The target is ATP synthase subunit delta from Herpetosiphonaceae, possibly just one domain of it.

Target sequence: MSSREPASYARAVYDSLVAALTAEGQEQLLPAVLDELVQLARSGGPTAAEVTSAVELSAEQRTKIEKDLKARYGALLDIAYKVDPEILGGLLVRVGDKVLDSTLRQRLNAVQRNMMAG

Starting minibinder: SEYYSFEELAREFLESMKDPQIRRLAEKAFKEAFKIIEEEGGENFTKEDFIEMLFGIYFEAKAQ

Modelled complex:
């Protein structure tokens, strides 16, 4: 099991990409490298997600959550919504077989809190 | 569900890249990143963890 969140390793890999391209004099290829990497992630990534909340989400909340998830995992992501009053507040988001990491979950939880507070 | 090393996942994912020049550059970068990850105690990842990292790289780039 990793001792750090996957997002923290993403920065290290990004920095290594920039360094490798600079060393080869190929900085202009960075967008192409990034495009290929995201295509690999989408082709091998999850096709379904499940969003669990303590109370039923509004249509507006669902739309914002759907927009954020599809922006990250692709437009063909199937999203199911579940209500479980027993969860400990906020949203529980499962993408494929994994619970979502803290960075995207924090953004989605902020959407829920902001709309409930307003 | 199954756990793999960072090196195994990088090899599997990057070997399917279409452009040989881009694949070679990515492989070089991931080899250097592997050294950092191993030093920080990163040992085993699921494929899902690795995929999330790939998305994170794209997100890092857009933050620039």
């Amino acid at each position: 099991m990793s001792s750090r969140e996957p997002a923290s390793y993403a920065r290290a890999v990004y920095d290594s990409l920039v360094a490798a391209l600079t060393a080869e004099g190929q900085e202009q290829l960075l967008p192409a490298v990034l495009d290929e990497l995201v295509q690999l992630a989408r082709s091998g990534g999850p096709t379904a997600a499940e969003v669990t909340s303590a109370v039923e989400l509004s249509a507006e909340q669902r739309t914002k959550i759907e927009k954020d998830l599809k922006a990250r995992y692709g437009a063909l992501l199937d999203i199911a919504y579940k209500v479980d009053p027993e969860i400990l507040g906020g949203l529980l988001v499962r993408v494929g077989d994994k619970v979502l990491d803290s960075t995207l979950r924090q953004r989605l939880n902020a959407v829920q809190r902001n709309m409930m507070a307003g | 569900s199954e756990y793999y090393s960072f090196e195994e996942l990088a090899r599997e994912f990057l070997e399917s890249m279409k452009d040989p020049q881009i694949r070679r550059l990515a492989e070089k970068a991931f080899k250097e990143a592997f050294k950092i990850i191993e030093e920080e105690g990163g040992e085993n990842f699921t494929k899902e963890d690795f995929i999330e990292m790939l998305f994170g790289i794209y997100f890092e780039a857009k933050a620039q």

Every structure and binding outcome here was predicted by computer, and none was measured in an experiment.

## Variant 1: E52S/L54T

Computed against the starting design, E52S/L54T was negative for binding. Glu52, in the binder's third helix, had formed a salt bridge with target Arg72 and a hydrogen bond with Tyr73; the short, neutral serine kept neither. Thr54 retained leucine's contact with target Ala41 and added Leu37. The binder also shifted position, and the cost could not be assigned to either swap alone.

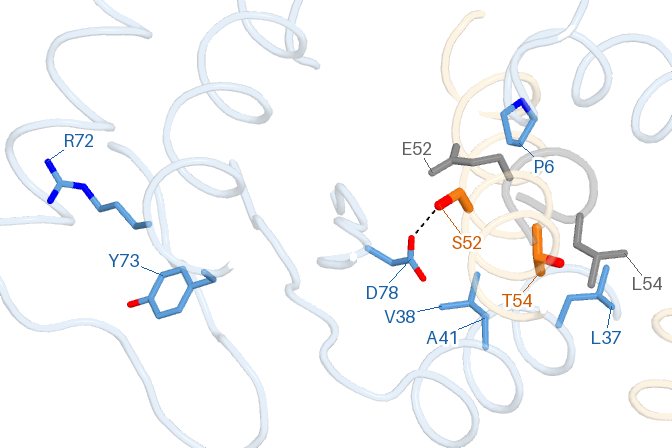
E52S/L54T near target Leu37, Ala41, Arg72 and Tyr73, with old side chains gray, new ones orange and target residues blue. The close-ups each come from a single predicted structure, whose polar contacts are dashed; the text follows the consensus of the predictions, so the two can differ.

## Variant 2: M53A

With M53A, the binder was predicted to grip the target worse. Met53, in the third helix, had lain against target Tyr9, Ala10 and Val13. Alanine reached only target Ala7, and the binder settled differently. Methionine's long, flexible side chain probably filled space that a methyl group could not.

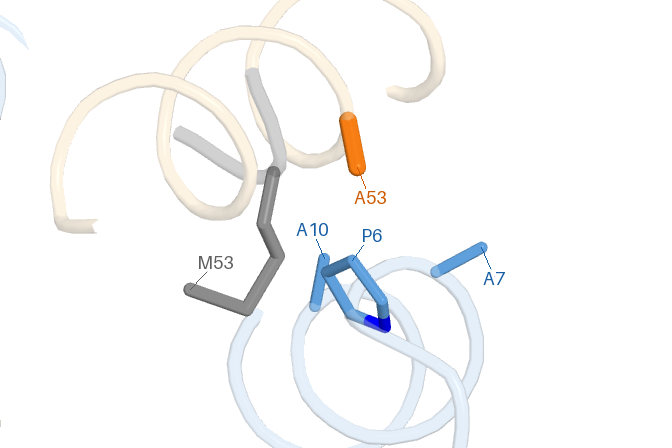
M53A beside target Pro6, Ala7 and Ala10, with the old binder overlaid on the new pose.

## Variant 3: G42F

Bearing G42F, the binder bound with about the same predicted strength. Gly42, in the loop before the third helix, had only grazed target Tyr9, and the phenylalanine ring found no lasting partner. The swap was not kept.

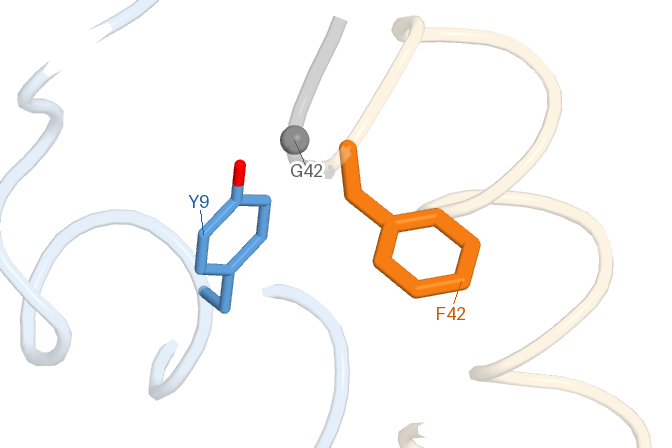
G42F near target Tyr9.

## Variant 4: E2R

The E2R change seemed to help predicted binding, giving a new best design. Neither glutamate nor arginine at this position near the binder's N-terminus held on to the target. Elsewhere, binder Phe6 gained contact with target Val13, while Asp49 lost its salt bridge to target Lys98. The contacts offered no clear explanation for the gain.

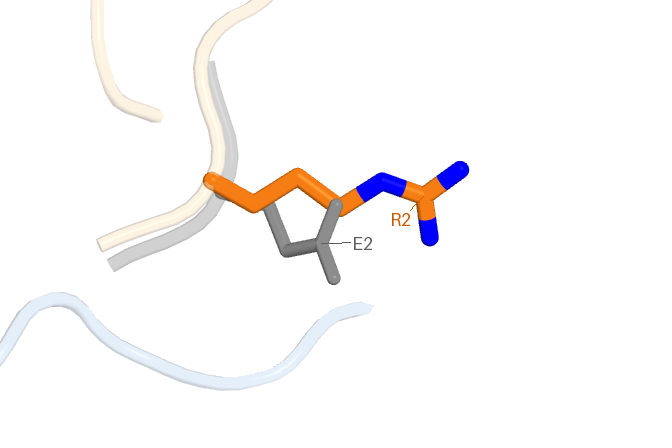
E2R, with the old binder overlaid on the new pose and no target residue close enough to show.

## Variant 5: F45I

Computed against the best design so far, F45I was positive for binding and was carried forward with Arg2. Both side chains at this loop position leaned on target Tyr9, so that contact did not require a ring. The smaller isoleucine may have let its neighbors settle better: binder Ala33 gained contact with target Ala12 and a backbone hydrogen bond to Ser16, while binder Met53 traded target Val13 for Pro6.

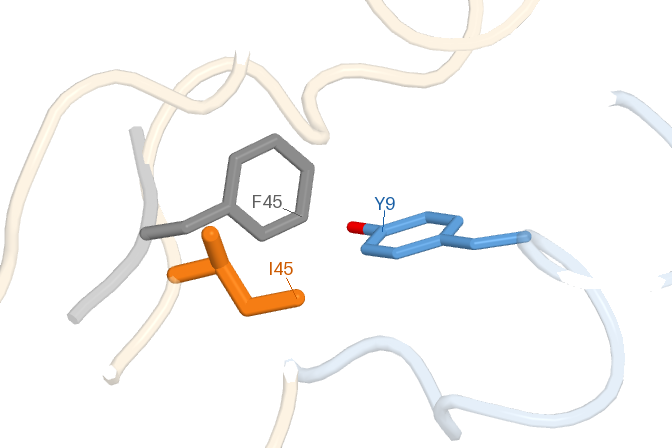
F45I beside target Tyr9.

## Variant 6: I37V/F55Y

With I37V/F55Y, the modelled grip was worse. Val37, in the binder's second helix, still met target Tyr9, though with less hydrocarbon than isoleucine. In the third helix, Tyr55 kept phenylalanine's contacts with target Val38 and Ala41 but lost Arg42. Either the shorter side chain or the added hydroxyl could have been responsible.

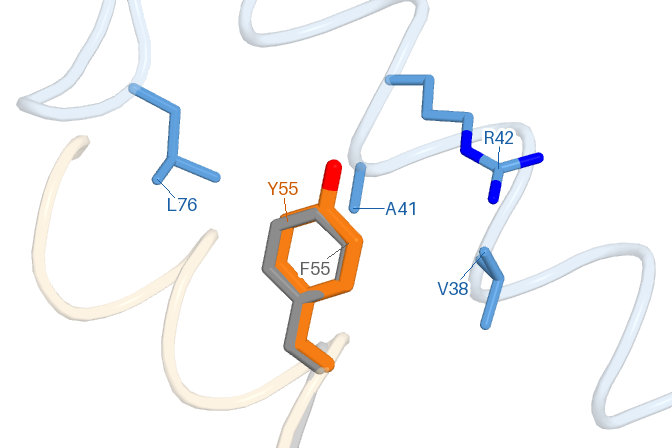
F55Y among target Val38, Ala41 and Arg42, with the old binder overlaid on the new pose.

## Variant 7: E8F/A29P

Bearing E8F/A29P, the binder was expected to bind less strongly. In the first helix, Phe8 rested against target Ala75 and Leu76, where glutamate had only brushed Leu76. Pro29 kept alanine's contacts with target Ser16 and Leu17 and added Ala20. Proline lacks the backbone NH that a helix needs, however, and may have strained the second helix, where binder Arg24 lost its salt bridge to target Glu24. Neither swap was tested alone.

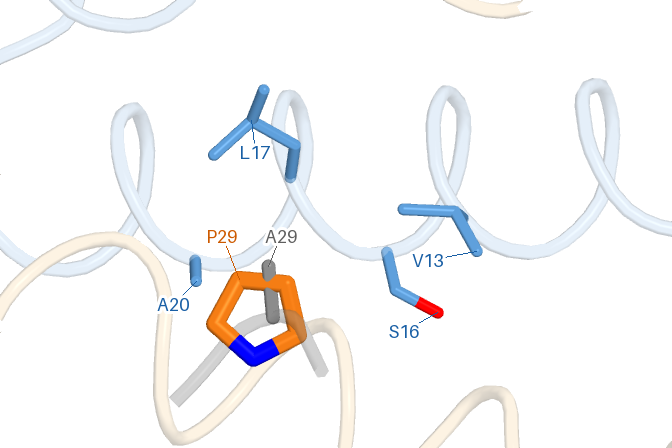
A29P facing target Val13, Ser16, Leu17 and Ala20.

## Variant 8: A61V

The A61V change seemed to hurt predicted binding badly. Ala61, near the end of the third helix, had sat against target Tyr14. Valine kept that contact and also reached Leu34, but binder Gln64 lost its hold on Tyr14. The branched side chain, which suits helices less well than alanine, was probably too bulky for this spot.

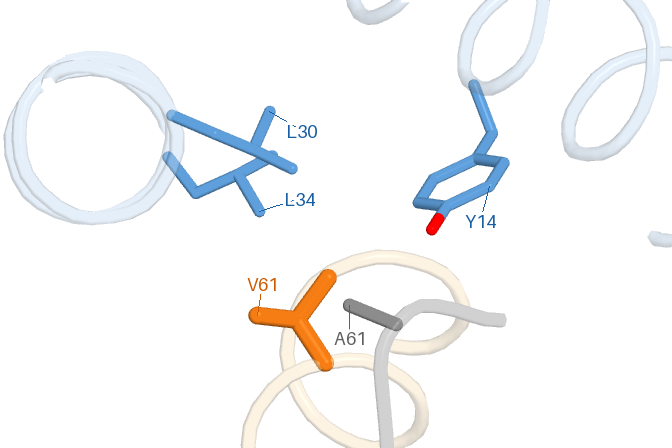
A61V among target Tyr14, Leu30 and Leu34.

## Variant 9: R2K/A61V

Computed against the best design so far, R2K/A61V was strongly negative for binding. Lys2, like the arginine before it, found no stable partner. Val61 again touched target Leu34 as well as Tyr14. Because A61V had fared similarly alone, valine was the likely cause.

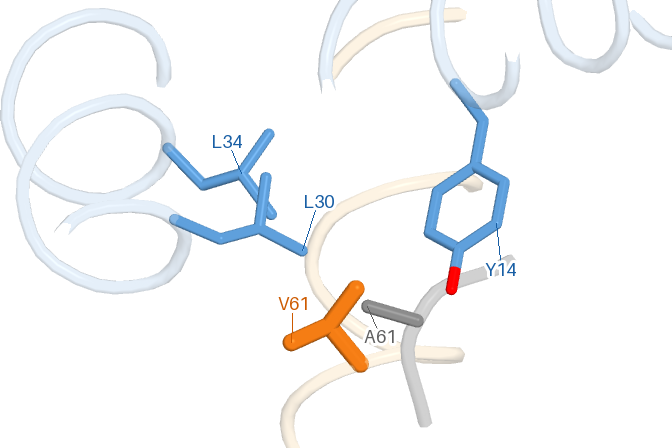
A61V in the double variant, beside target Tyr14, Leu30 and Leu34.

## Variant 10: Y4L/L14K

With Y4L/L14K, the predicted grip was far worse. Tyr4, near the binder's N-terminus, had rested on target Leu76, while Leu14 in the first helix lay at the fringe of target Leu37 and Leu40. The variant could not be placed reliably, so its new contacts were unknown. Losing the ring or putting a charge beside those leucines might each have been costly.

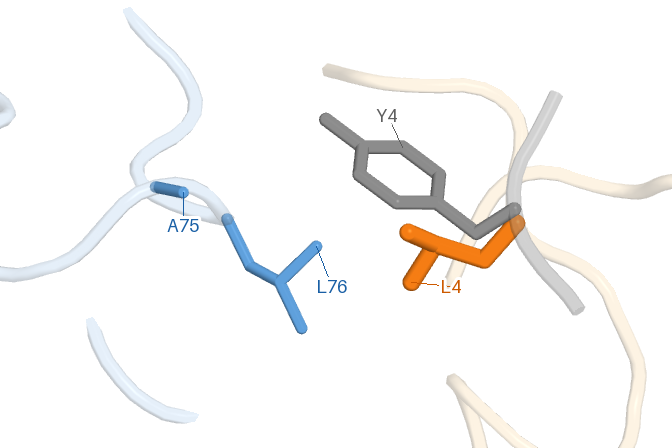
Y4L near target Ala75 and Leu76, with the variant overlaid on the earlier design's pose.

## Variant 11: F13I

Bearing F13I, the binder bound far less strongly in the prediction. Phe13, in the first helix, had covered target Gly45 and Pro46; isoleucine met Leu40 and Leu76 instead. A broad ring may have suited this surface better than a branched chain, although the contacts did not explain the size of the drop.

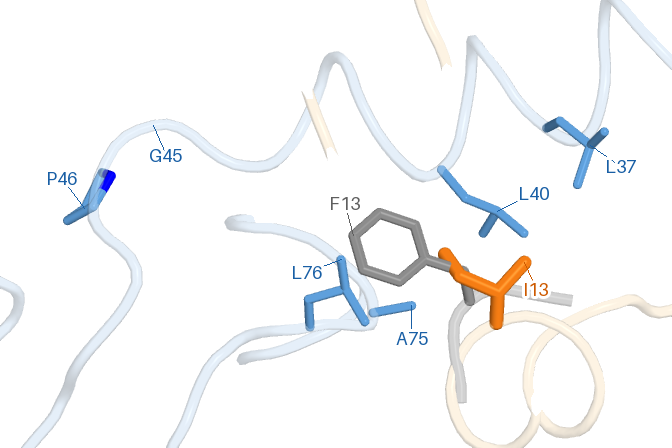
F13I near target Leu40, Gly45, Pro46 and Leu76.

## Variant 12: I57M

The I57M change seemed to hurt computed binding. Ile57, in the third helix, had nestled among target Ala10, Val13, Tyr14 and Leu37. Methionine kept all of these and added Leu34, while binder Met53 lost contact with target Pro6. The more compact, less flexible isoleucine perhaps fitted this hydrophobic hollow better.

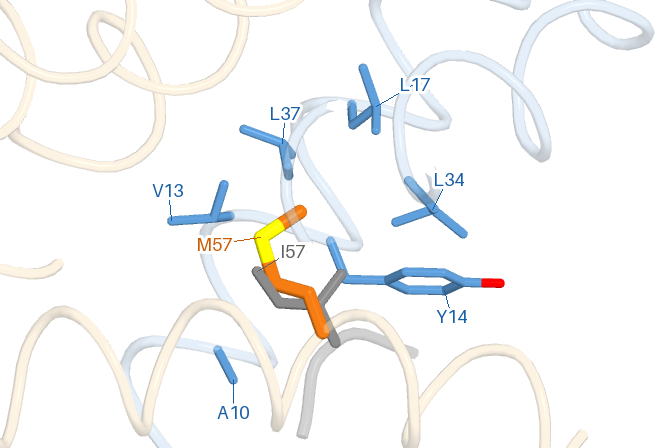
I57M among target Ala10, Val13, Tyr14, Leu34 and Leu37.

## Variant 13: I37V/M53A

Computed against the best design so far, I37V/M53A was strongly negative for binding. Val37 stayed on target Tyr9, but Ala53 gave up methionine's contacts with target Pro6, Tyr9 and Ala10 for Ala7, and the binder moved. Trimming two side chains that both met Tyr9 may have left that region poorly filled.

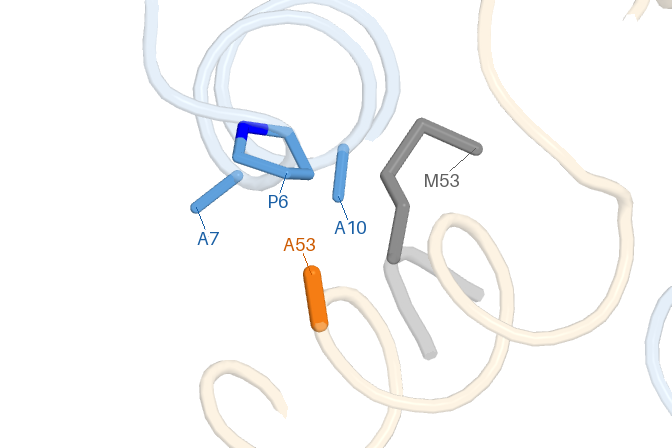
M53A near target Pro6, Ala7 and Ala10, with the old binder overlaid on the new pose.

## Variant 14: K18P/L25F

With K18P/L25F, the binder was predicted to grip better, and both swaps joined Arg2 and Ile45 in the best design so far. Pro18 rested against target Glu36, which lysine had only skimmed, and may have stiffened the loop before the second helix. Within that helix, Leu25 had met just target Leu21, whereas phenylalanine spread across Ala20, Leu21, Glu24, Gln26 and Leu29. That wider coverage was a plausible benefit, but the swaps were never separated.

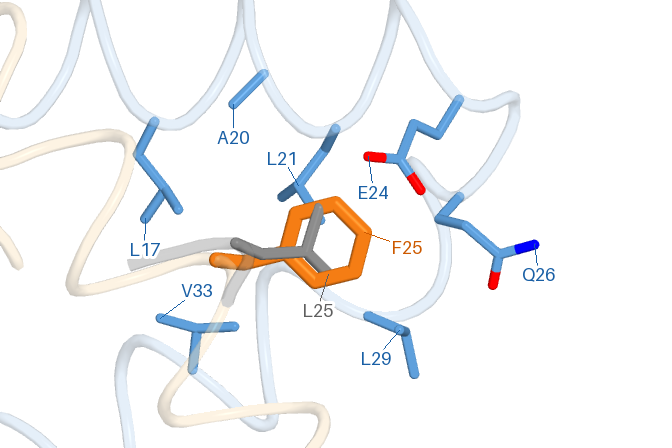
L25F against target Ala20, Leu21, Glu24, Gln26 and Leu29.

## Variant 15: D19T/E52R

Bearing D19T/E52R, the binder showed essentially unchanged predicted strength. In the loop, Thr19 replaced aspartate's like-charge encounter with target Glu36 by a hydrogen bond. Glu52 by now lay against target Pro6, and arginine did the same. The swaps may have mattered little or offset each other, and neither was kept.

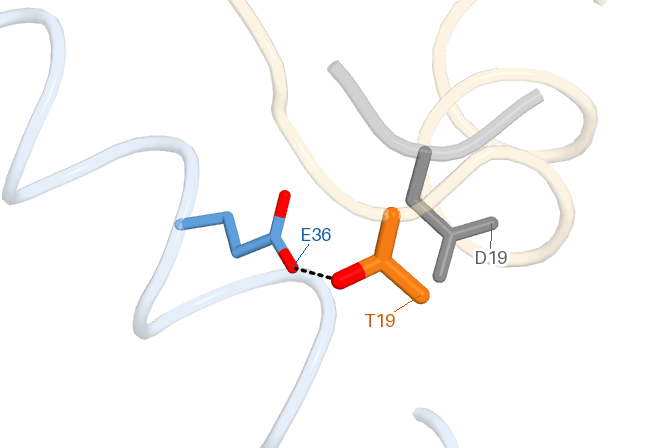
D19T beside target Glu36.

## Variant 16: E52V/M53Y

The E52V/M53Y change seemed to hurt modelled binding. Val52 lost glutamate's contact with target Pro6. Tyr53 met target Pro6 and Ala7 in place of methionine's Tyr9 and Ala10. The binder shifted, as it had with Ala53, suggesting that methionine's shape helped seat it, though Val52 may have contributed.

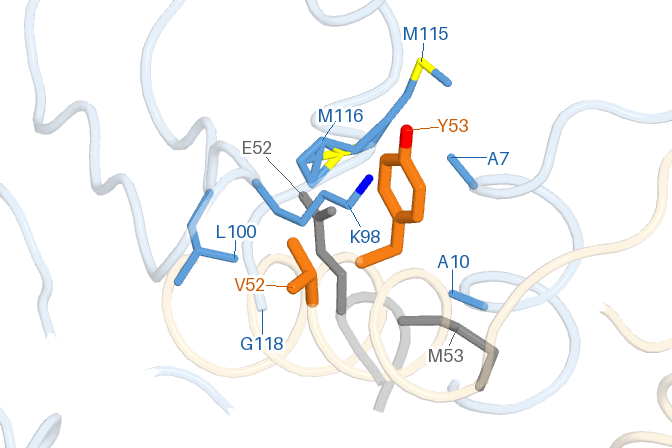
E52V/M53Y near target Ala7 and Ala10, with the old binder overlaid on the new pose.

## Variant 17: R2S/E40A

Computed against the best design so far, R2S/E40A was positive for binding, and both swaps were kept. Ser2, like arginine, made no lasting contact, so a positive charge there appeared unnecessary. In the second helix, Glu40 had grazed target Arg4, and alanine grazed Tyr9 instead. Alanine may have steadied the helix, but these faint contacts did not explain the gain.

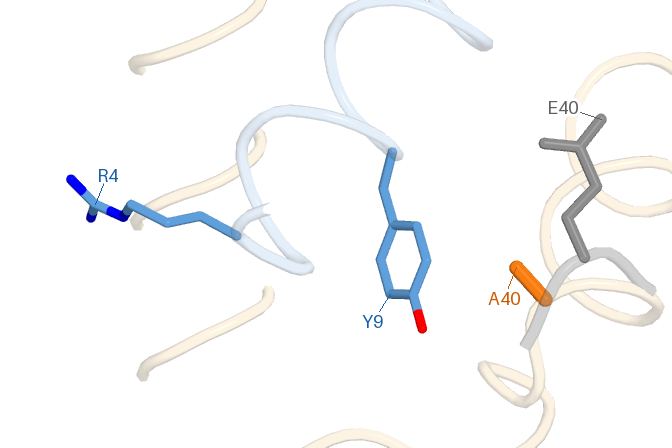
E40A near target Arg4 and Tyr9.

## Variant 18: I37S

With I37S, the binder was expected to grip worse. Ile37 had pressed against target Tyr9, which the small, polar serine hardly reached, and neighboring binder Ile36 lost target Ala12. Together with the Val37 variants, this suggested that Tyr9 needed a full-sized hydrophobic partner here.

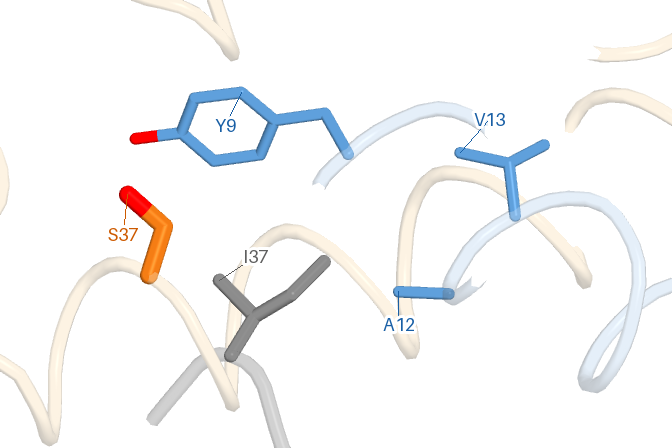
I37S facing target Tyr9, Ala12 and Val13.

## Variant 19: R24M

Bearing R24M, the binder bound with about the same computed strength. Arg24, in the second helix, had formed a salt bridge with target Glu24, and methionine made no stable contact. The bridge may have been dispensable because binder Lys28 could also pair with Glu24. The swap was not kept.

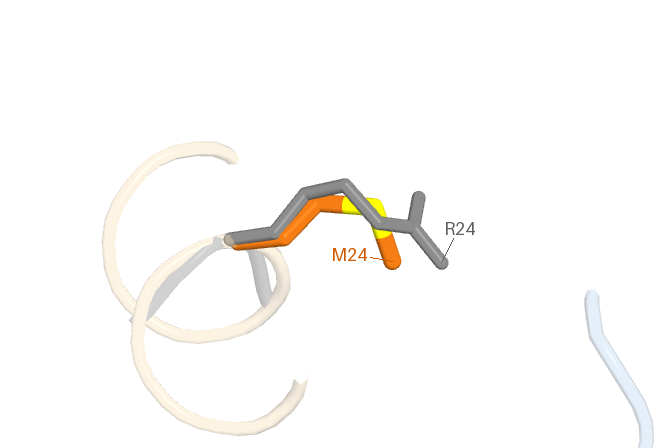
R24M, with the old binder overlaid on the new pose and no target residue close enough to show.

## The final design

The best design overall was variant 17, carrying E2S/K18P/L25F/E40A/F45I relative to the start. It was predicted to bind far better than the starting design, with a confidently modelled interface.

Final sequence: SSYYSFEELAREFLESMPDPQIRRFAEKAFKEAFKIIEEAGGENITKEDFIEMLFGIYFEAKAQ

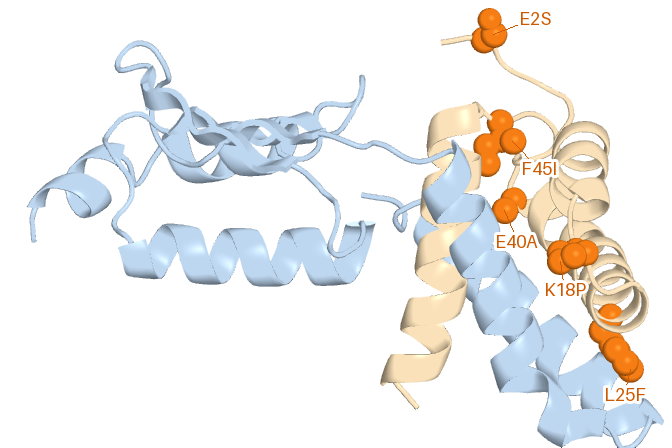
The final complex, with the target pale blue, the binder pale orange and the side chains that differ from the start as orange spheres.

The predictions favored closely fitted hydrophobic side chains against the target's N-terminal helices. On the binder's third helix, that meant flexible Met53 against target Pro6, Tyr9 and Ala10, compact Ile57 among Ala10, Val13, Tyr14 and Leu37, and small Ala61 against Tyr14. Target Tyr9 was best served by isoleucine at binder positions 37 and 45. Binder Phe13, finally resting on target Leu40, was clearly preferred to isoleucine. Phe25 over the patch around target Leu21 and Leu29 was favored in combination with Pro18 beside target Glu36.

The predictions argued against shrinking binder residue 37, replacing Met53, lengthening residue 57 or enlarging residue 61. With less certainty, because they came in paired swaps, they also disfavored proline at helical position 29 and lysine at position 14. Adjusting the polar contacts with target Glu24 and Glu36 made little difference, and extra contacts alone were no guarantee: this target's predicted preference was for the right size and shape at each hydrophobic site.